Tuning a minibinder against an RTX toxin-activating lysine-acyltransferase

The target is an RTX toxin-activating lysine-acyltransferase from Rhodobacterales: MRDALSPMAVPVAATEDQVLGLFCKAMSVCPVHHRYVMSDILTMALPPIRLKQYRFFNDGPSFGVLTWAFLDETAAQQHIENRVPLSIEQWRSGNQTWIISLIGRRINPRHIVEVAQNKLKMKSAKYLRRDCSMTVLKTVHVFDLEGRLQVRSSYVRK

The starting design is a 71-residue minibinder: EEEVYTAESFSANSEAFKRYLREFAEESGLDFERVRRAAEKLLEELKGVNGALLVVIYAELGYNFAVDYAD

This is the structural model for those sequences.
Amino acid sequence: MRDALSPMAVPVAATEDQVLGLFCKAMSVCPVHHRYVMSDILTMALPPIRLKQYRFFNDGPSFGVLTWAFLDETAAQQHIENRVPLSIEQWRSGNQTWIISLIGRRINPRHIVEVAQNKLKMKSAKYLRRDCSMTVLKTVHVFDLEGRLQVRSSYVRK
Amino acid sequence: EEEVYTAESFSANSEAFKRYLREFAEESGLDFERVRRAAEKLLEELKGVNGALLVVIYAELGYNFAVDYAD
């Protein structure tokens, strides 16, 4: 499991329960996610764990995990509305790459972008920005045109 | 309303980046000076191309770097 991508290694043979333990560790050190209750942890973690749509980072003082899904338009709109959690089947419903969670502490964003582009081959990704009340504030689209990153964000109104 | 950020039009010293940080602080209910200091620390760690853009990516992911980097 040693590769040039990341110092963080999850054993290839890790069980789902072992990976869930690492998710809990990432949440415990995260400035945002450490306040979540156990049911939130399972809802956030089980789909990506079962689908193997996650990547851990561990680089000295930093530790975290990135999760992603491939959504169709219906699932994307459901996610934006933020009323009904995505089912595990929806996590592979289409071809829009969505980052679902970034959980952890002091994760270097250059490293995140490098992993997404070089190891996961993501040409673009979408995700949600929430306000301090956790209400969805914006949809965000990050994409790379000819080696140049661009970020587009659009406010969501309810 | 839609915002577009690129490396060509958006740098660490730009007025656009300063405006972004003020708006981020307001939207997040955070003190602007805390956000500014955290952004400076993060930019120092990032050193290199696209620093300001990477800060935006981080902030828009909902990862509140001001809590993590404010000291």
């Amino acid at each position: 499991m040693r590769d040039a991508l990341s110092p963080m290694a999850v054993p290839v043979a890790a069980t789902e329960d072992q990976v869930l333990g690492l998710f809990c560790k990432a949440m415990s050190v995260c400035p945002v996610h450490h306040r979540y209750v156990m049911s939130d942890i399972l809802t956030m973690a089980l789909p990506p764990i079962r689908l193997k749509q996650y990547r851990f980072f561990n680089d000295g003082p930093s530790f975290g995990v990135l999760t992603w899904a491939f959504l169709d338009e219906t699932a994307a709109q459901q996610h934006i509305e933020n009323r009904v959690p995505l089912s595990i089947e929806q996590w592979r419903s289409g071809n829009q790459t969505w980052i679902i969670s970034l959980i952890g502490r002091r994760i270097n964003p250059r490293h995140i972008v490098e992993v997404a582009q070089n190891k996961l081959k993501m040409k673009s990704a979408k995700y949600l920005r929430r306000d301090c009340s956790m209400t969805v504030l914006k949809t965000v689209h990050v994409f790379d045109l000819e080696g140049r990153l661009q970020v587009r964000s659009s406010y969501v109104r309810k | 309303e839609e915002e577009v950020y690129t490396a060509e039009s958006f740098s660490a010293n730009s007025e656009a980046f300063k405006r972004y940080l003020r708006e981020f602080a307001e939207e997040s209910g955070l003190d602007f000076e805390r956000v500014r200091r955290a952004a400076e620390k993060l930019l120092e760690e990032l050193k290199g191309v696209n620093g300001a853009l990477l800060v935006v990516i981080y902030a828009e992911l909902g990862y509140n770097f001001a809590v993590d980097y404010a000291d």

On the target, the site spans strands carrying L102, Y127 and V151, a helix carrying P109 and V113, and nearby loops. Arginines such as R106, R129 and R148 give it positive charge. The binder meets it with a short strand and four helices.

Every structure and binding effect here comes from computation, not experiment. Each round makes substitutions in the template, the best design so far.

Round 1. Problem: What do L54T and Y58D, both in helix 3, do to the starting design? Solution: The variant ranks far worse, with no reliable bound arrangement. In the template, L54 rests on target P109, R110 and V113, while Y58 covers target L102, I107, P109 and I112. Smaller, polar side chains probably suit this greasy surface poorly.

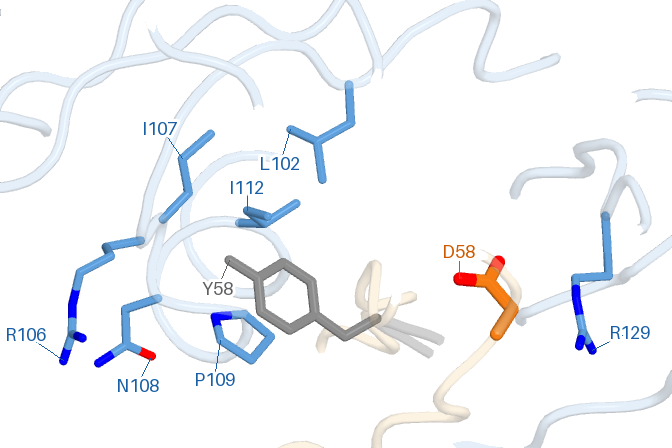
Y58D is overlaid near target L102, I107 and P109, with the old side chain gray, the new one orange and target residues blue. Dashes in these pictures mark polar contacts in a single prediction; a bond that most other predictions lack is treated as absent in the text.

Round 2. Problem: How do V56K and E60D fare in the same helix? Solution: The pair ranks better and becomes the template. E60 formed salt bridges with target R129 and K138; D60 instead hydrogen-bonds to target Y127 and stays against R129. The shorter acid may fit more neatly. V56 only grazed target V151 and K56 has no lasting contact, though its contribution cannot be excluded.

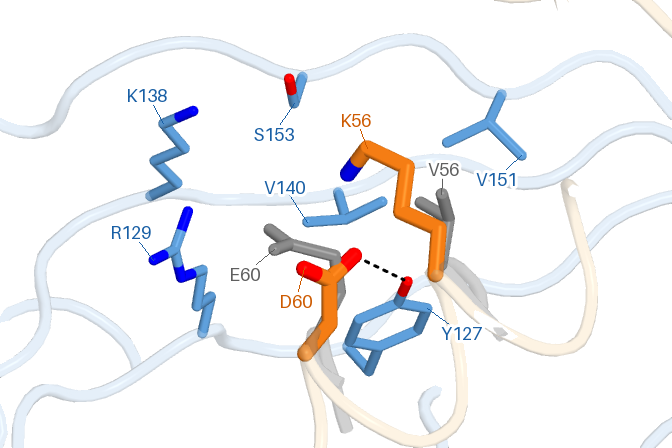
E60D and V56K are shown with target Y127, R129, K138 and V151.

Round 3. Problem: What follows from A7P, just after the strand, and F65M in helix 4? Solution: Binding is predicted to improve, and both are carried forward. F65 had no steady partner, whereas M65 nestles among target P31, L102, G104, R105 and I107, perhaps helped by its flexibility. P7 trades a backbone hydrogen bond with target L149 for packing against target R148. Either substitution could account for the gain.

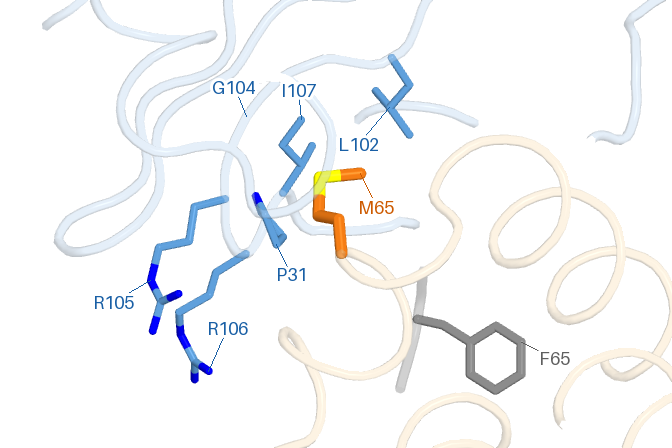
F65M is overlaid near target P31, L102 and I107.

Round 4. Problem: Do N50K, in the loop before helix 3, and D68E in helix 4 matter? Solution: The ranking holds about level, so the template stays. K50 keeps the hydrogen bond to the backbone of target G147 but drops the one to L149. E68 gives up a salt bridge with target R105 and touches target P31. Neither lost bond appears essential.

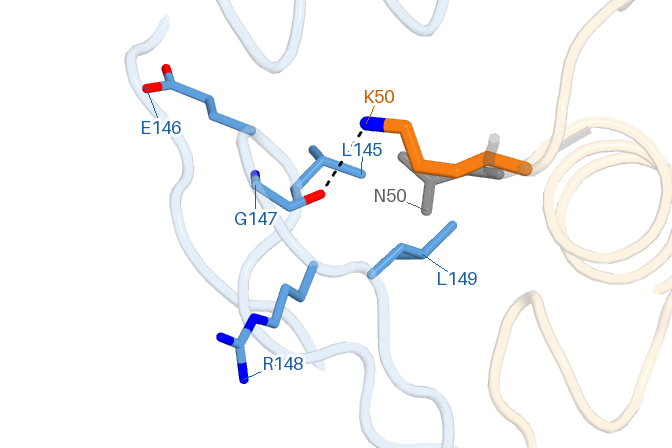
N50K is shown beside target G147, R148 and L149.

Round 5. Problem: What happens with two phenylalanines in helix 3, L54F and D60F? Solution: The design ranks far lower, and no convincing complex emerges. L54 fitted against target V113 and L149, where a ring may be too bulky. F60 cannot reproduce the hydrogen bond to target Y127 or the salt bridge that D60 makes with target R129 in this template.

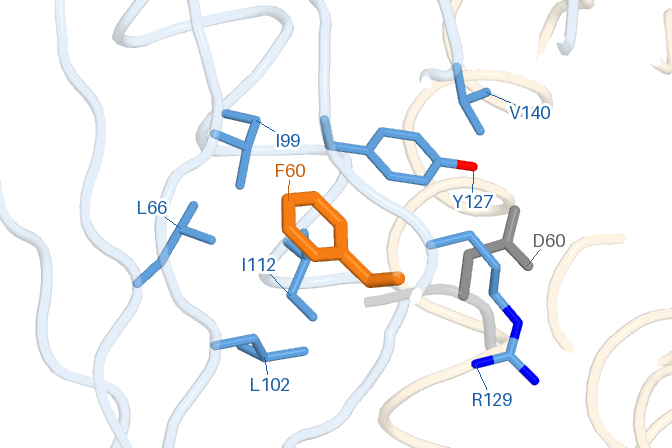
D60F is overlaid near target Y127, R129 and V140.

Round 6. Problem: What about Y5F in the strand and E27K in helix 1? Solution: This pair is predicted to bind more weakly. F5 preserves the backbone pairing and packing with target V151. K27 still touches target C132 and L137 but loses the salt bridge to R129. Putting a positive charge near that arginine is the likelier cause.

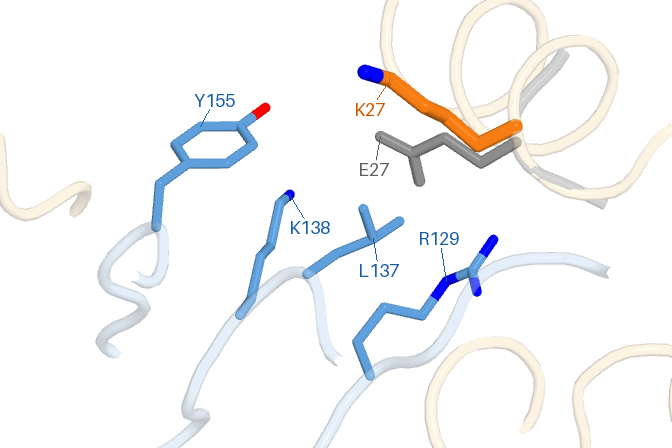
E27K is shown with target R129, L137 and K138.

Round 7. Problem: How does the loop before helix 3 take V49I and N50H? Solution: It ranks much as before, and neither is kept. Position 49 only skims the target with either side chain. H50 loses the hydrogen bond to target G147, keeps the one to L149 and leans on R148, possibly an even trade.

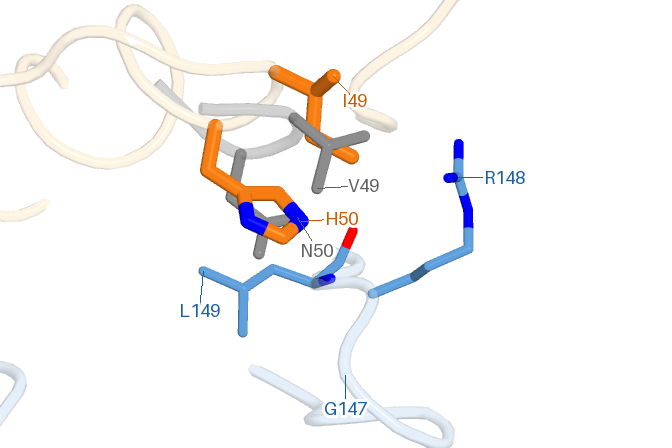
N50H and V49I are shown with target G147, R148 and L149.

Round 8. Problem: What comes of F24Y in helix 1 with D60L? Solution: Predicted binding is far weaker. Y24 lies against target R129 just as F24 did. L60, however, hardly reaches target Y127 and R129, and the aspartate's polar bonds are gone. Leucine is branched like aspartate, so the result suggests that shape alone is not enough.

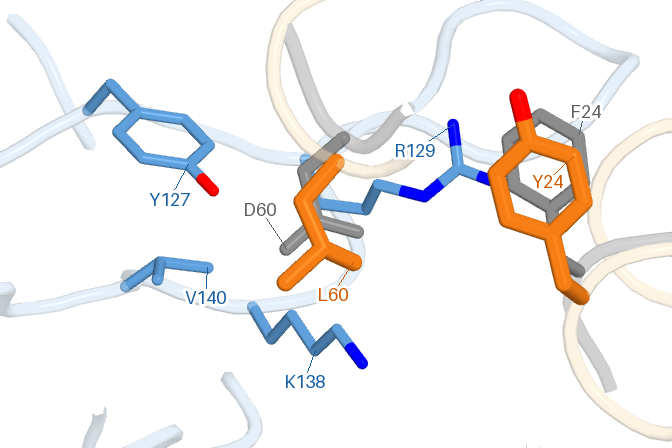
D60L and F24Y are shown with target Y127, R129 and V140.

Round 9. Problem: How does helix 4 respond to M65D and Y69L? Solution: The variant ranks worse. D65 exchanges much of methionine's packing for hydrogen bonds to the backbone of target R106 and I107. Y69 stretched along target R106 through P109, while L69 touches only R106. This round cannot separate the two effects.

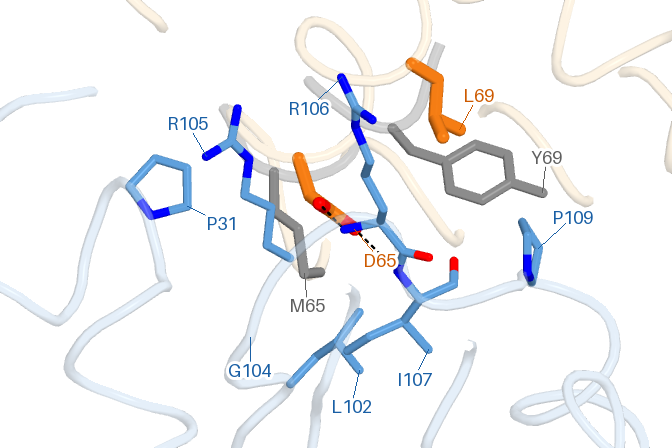
M65D and Y69L are shown with target R105, R106, I107 and P109.

Round 10. Problem: What is the effect of E27Q with L61I in helix 3? Solution: Predicted binding is essentially unchanged, and the template stands. Q27 replaces the salt bridge to target R129 with a hydrogen bond, so a neutral polar partner seems sufficient. I61 occupies leucine's place against target I99, L102 and Y127.

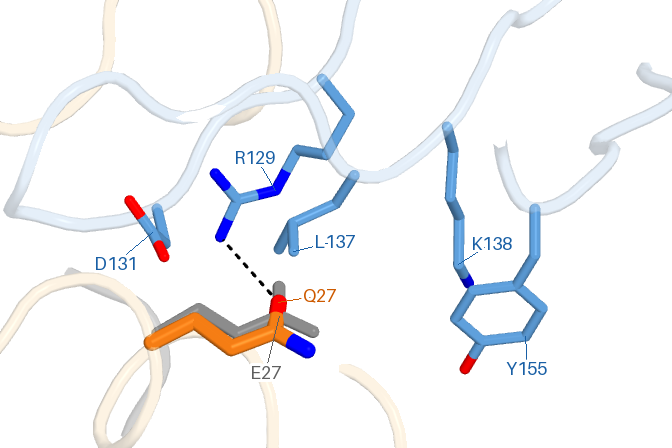
E27Q is shown with target R129, D131 and L137.

Round 11. Problem: What if M65D is paired with L46I, in the loop after helix 2? Solution: This variant ranks about the same and is set aside. I46 keeps contact with target P109 but not R110. D65 again bonds to the backbone of target R106 and I107, which may offset its lost packing. That points to Y69L as the likelier problem in round 9.

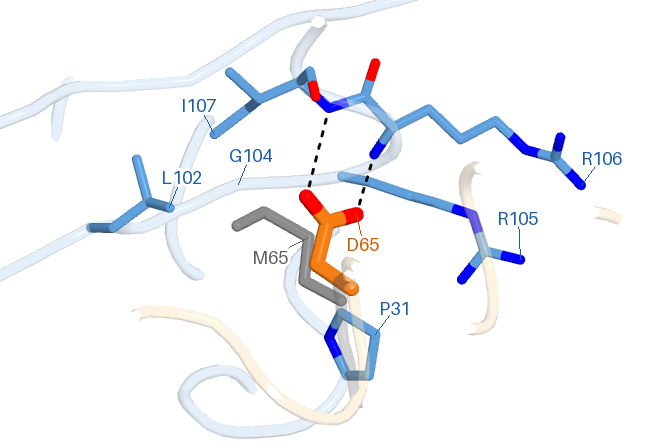
M65D is shown with target L102, R105, R106 and I107.

Round 12. Problem: Where do Y63E, just before helix 4, and D68W leave the design? Solution: It ranks lower. E63 swaps packing on target V32 for a hydrogen bond to target H33. W68 touches target P31 but loses both the salt bridge to R105 and the backbone bond to R106. The tolerated E68 kept that backbone bond, so its loss may matter, as may the missing Y63 ring.

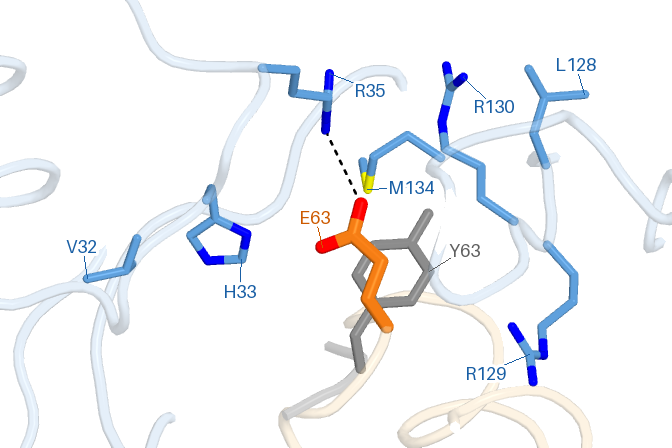
Y63E is shown with target V32, H33 and R35.

Round 13. Problem: How do N64F and Y69R work out in helix 4? Solution: They are predicted to impair binding. N64 touched target P31 and Y69 lined target R106 through P109, but neither replacement holds a contact. M65 also slips off target L102 and G104. An arginine may be unwelcome so close to target R106.

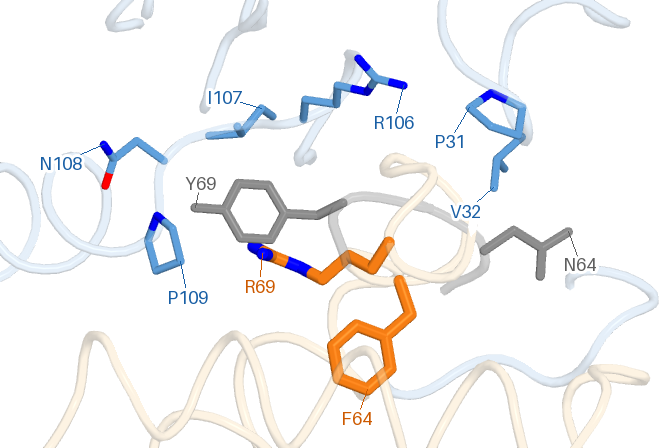
Y69R and N64F are shown with target P31, R106 and P109.

Round 14. Problem: What do E2Y, near the N-terminus, and I57M in helix 3 change? Solution: The ranking hardly moves, and the template remains. Y2 stays against target R152 and adds S154. M57 packs against target Y127 and V142 as isoleucine did, suggesting that this spot accepts either nonpolar shape.

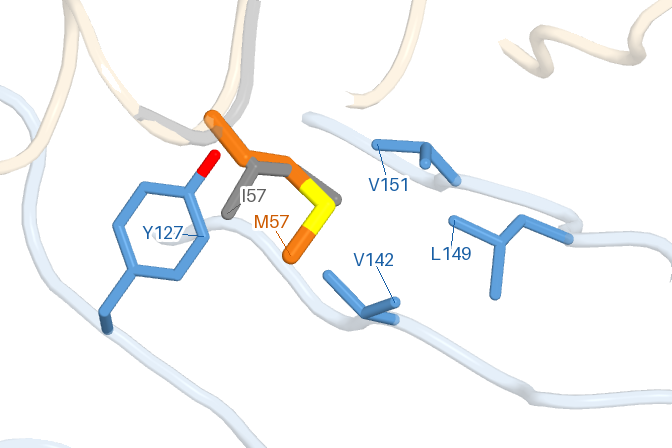
I57M is shown with target Y127, V142 and V151.

Round 15. Problem: What results from two leucines in helix 4, M65L and Y69L? Solution: The design ranks worse. Both leucines lose the broad contacts of their predecessors, and binder D68 drops its backbone bond to target R106. The helix appears to loosen its hold, and every variant lacking Y69 has now ranked lower.

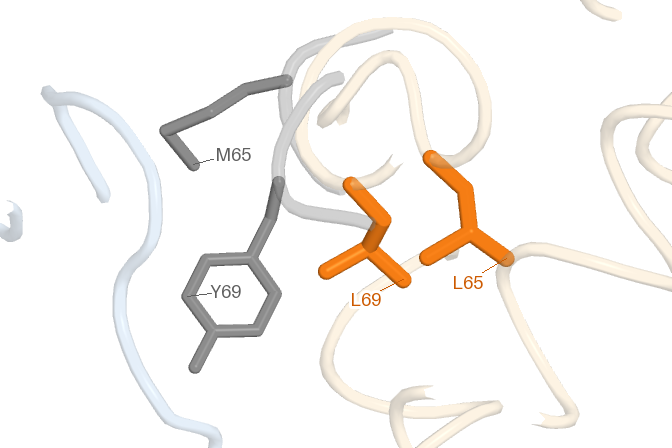
M65L and Y69L are overlaid, with no target residue near enough to draw.

Round 16. Problem: How do E8Y, in the loop after the strand, and D60N compare with the template? Solution: They are predicted to bind far more weakly. Y8 merely brushes target R148, where E8 made a salt bridge. N60 hydrogen-bonds to target K138 but loses the bond to Y127 and the salt bridge to R129. Two acids facing arginines vanish together, and either could be responsible.

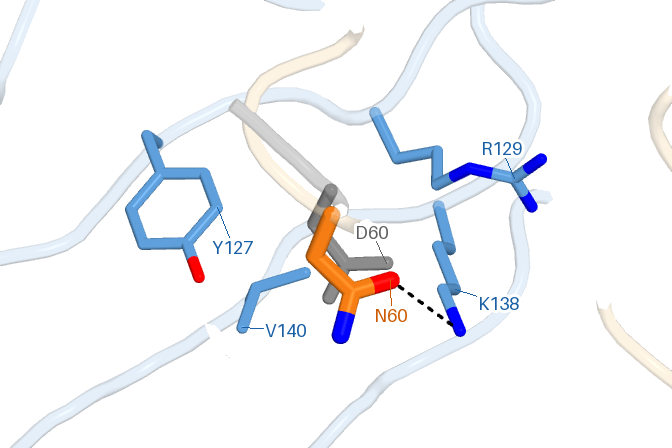
D60N is shown with target Y127, R129 and K138.

Round 17. Problem: What happens with E8Q and E27I? Solution: The pair ranks far lower. Q8 scarcely touches target R148. I27 packs against target D131 and L137 but forfeits the salt bridge to R129 and the backbone bond to C132. Unlike Q27, it offers the arginine no polar partner, which probably compounds the loss at position 8.

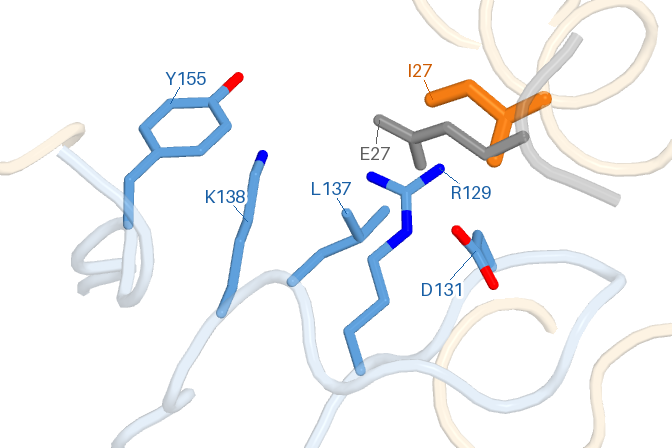
E27I is shown with target R129, D131 and L137.

The best design overall comes from round 3 and carries A7P, V56K, E60D and F65M. It ranks far better than the start, with a confidently predicted interface: EEEVYTPESFSANSEAFKRYLREFAEESGLDFERVRRAAEKLLEELKGVNGALLVKIYADLGYNMAVDYAD

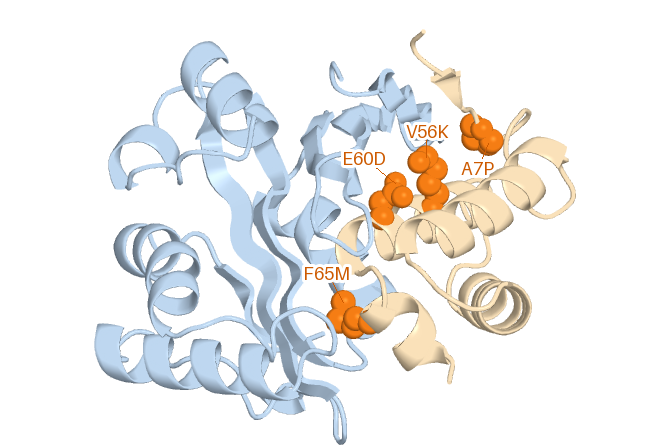
The final complex shows the target in pale blue, the binder in pale orange and the substituted side chains as orange spheres.

What does this target want? The predictions favor a nonpolar center with acids facing the surrounding arginines, though paired substitutions leave individual effects uncertain. Binder E3 and Y5 pair through their backbones with target S153 and V151. Helix 3 supplies the center through L53, L54, I57, Y58 and L61. Similar hydrophobic residues are tolerated at 57 and 61, while the variants that altered L54 or Y58 ranked far lower.

The predictions also favor aspartate at binder position 60 for target Y127 and R129, glutamate at 8 for target R148, and glutamate or glutamine at 27 for target R129. In helix 4, they favor tyrosine at 69, with position 65 either packing through methionine or hydrogen-bonding through aspartate. They argue against removing the charge at 8 or 60, placing lysine or isoleucine at 27, and replacing Y69 with leucine or arginine.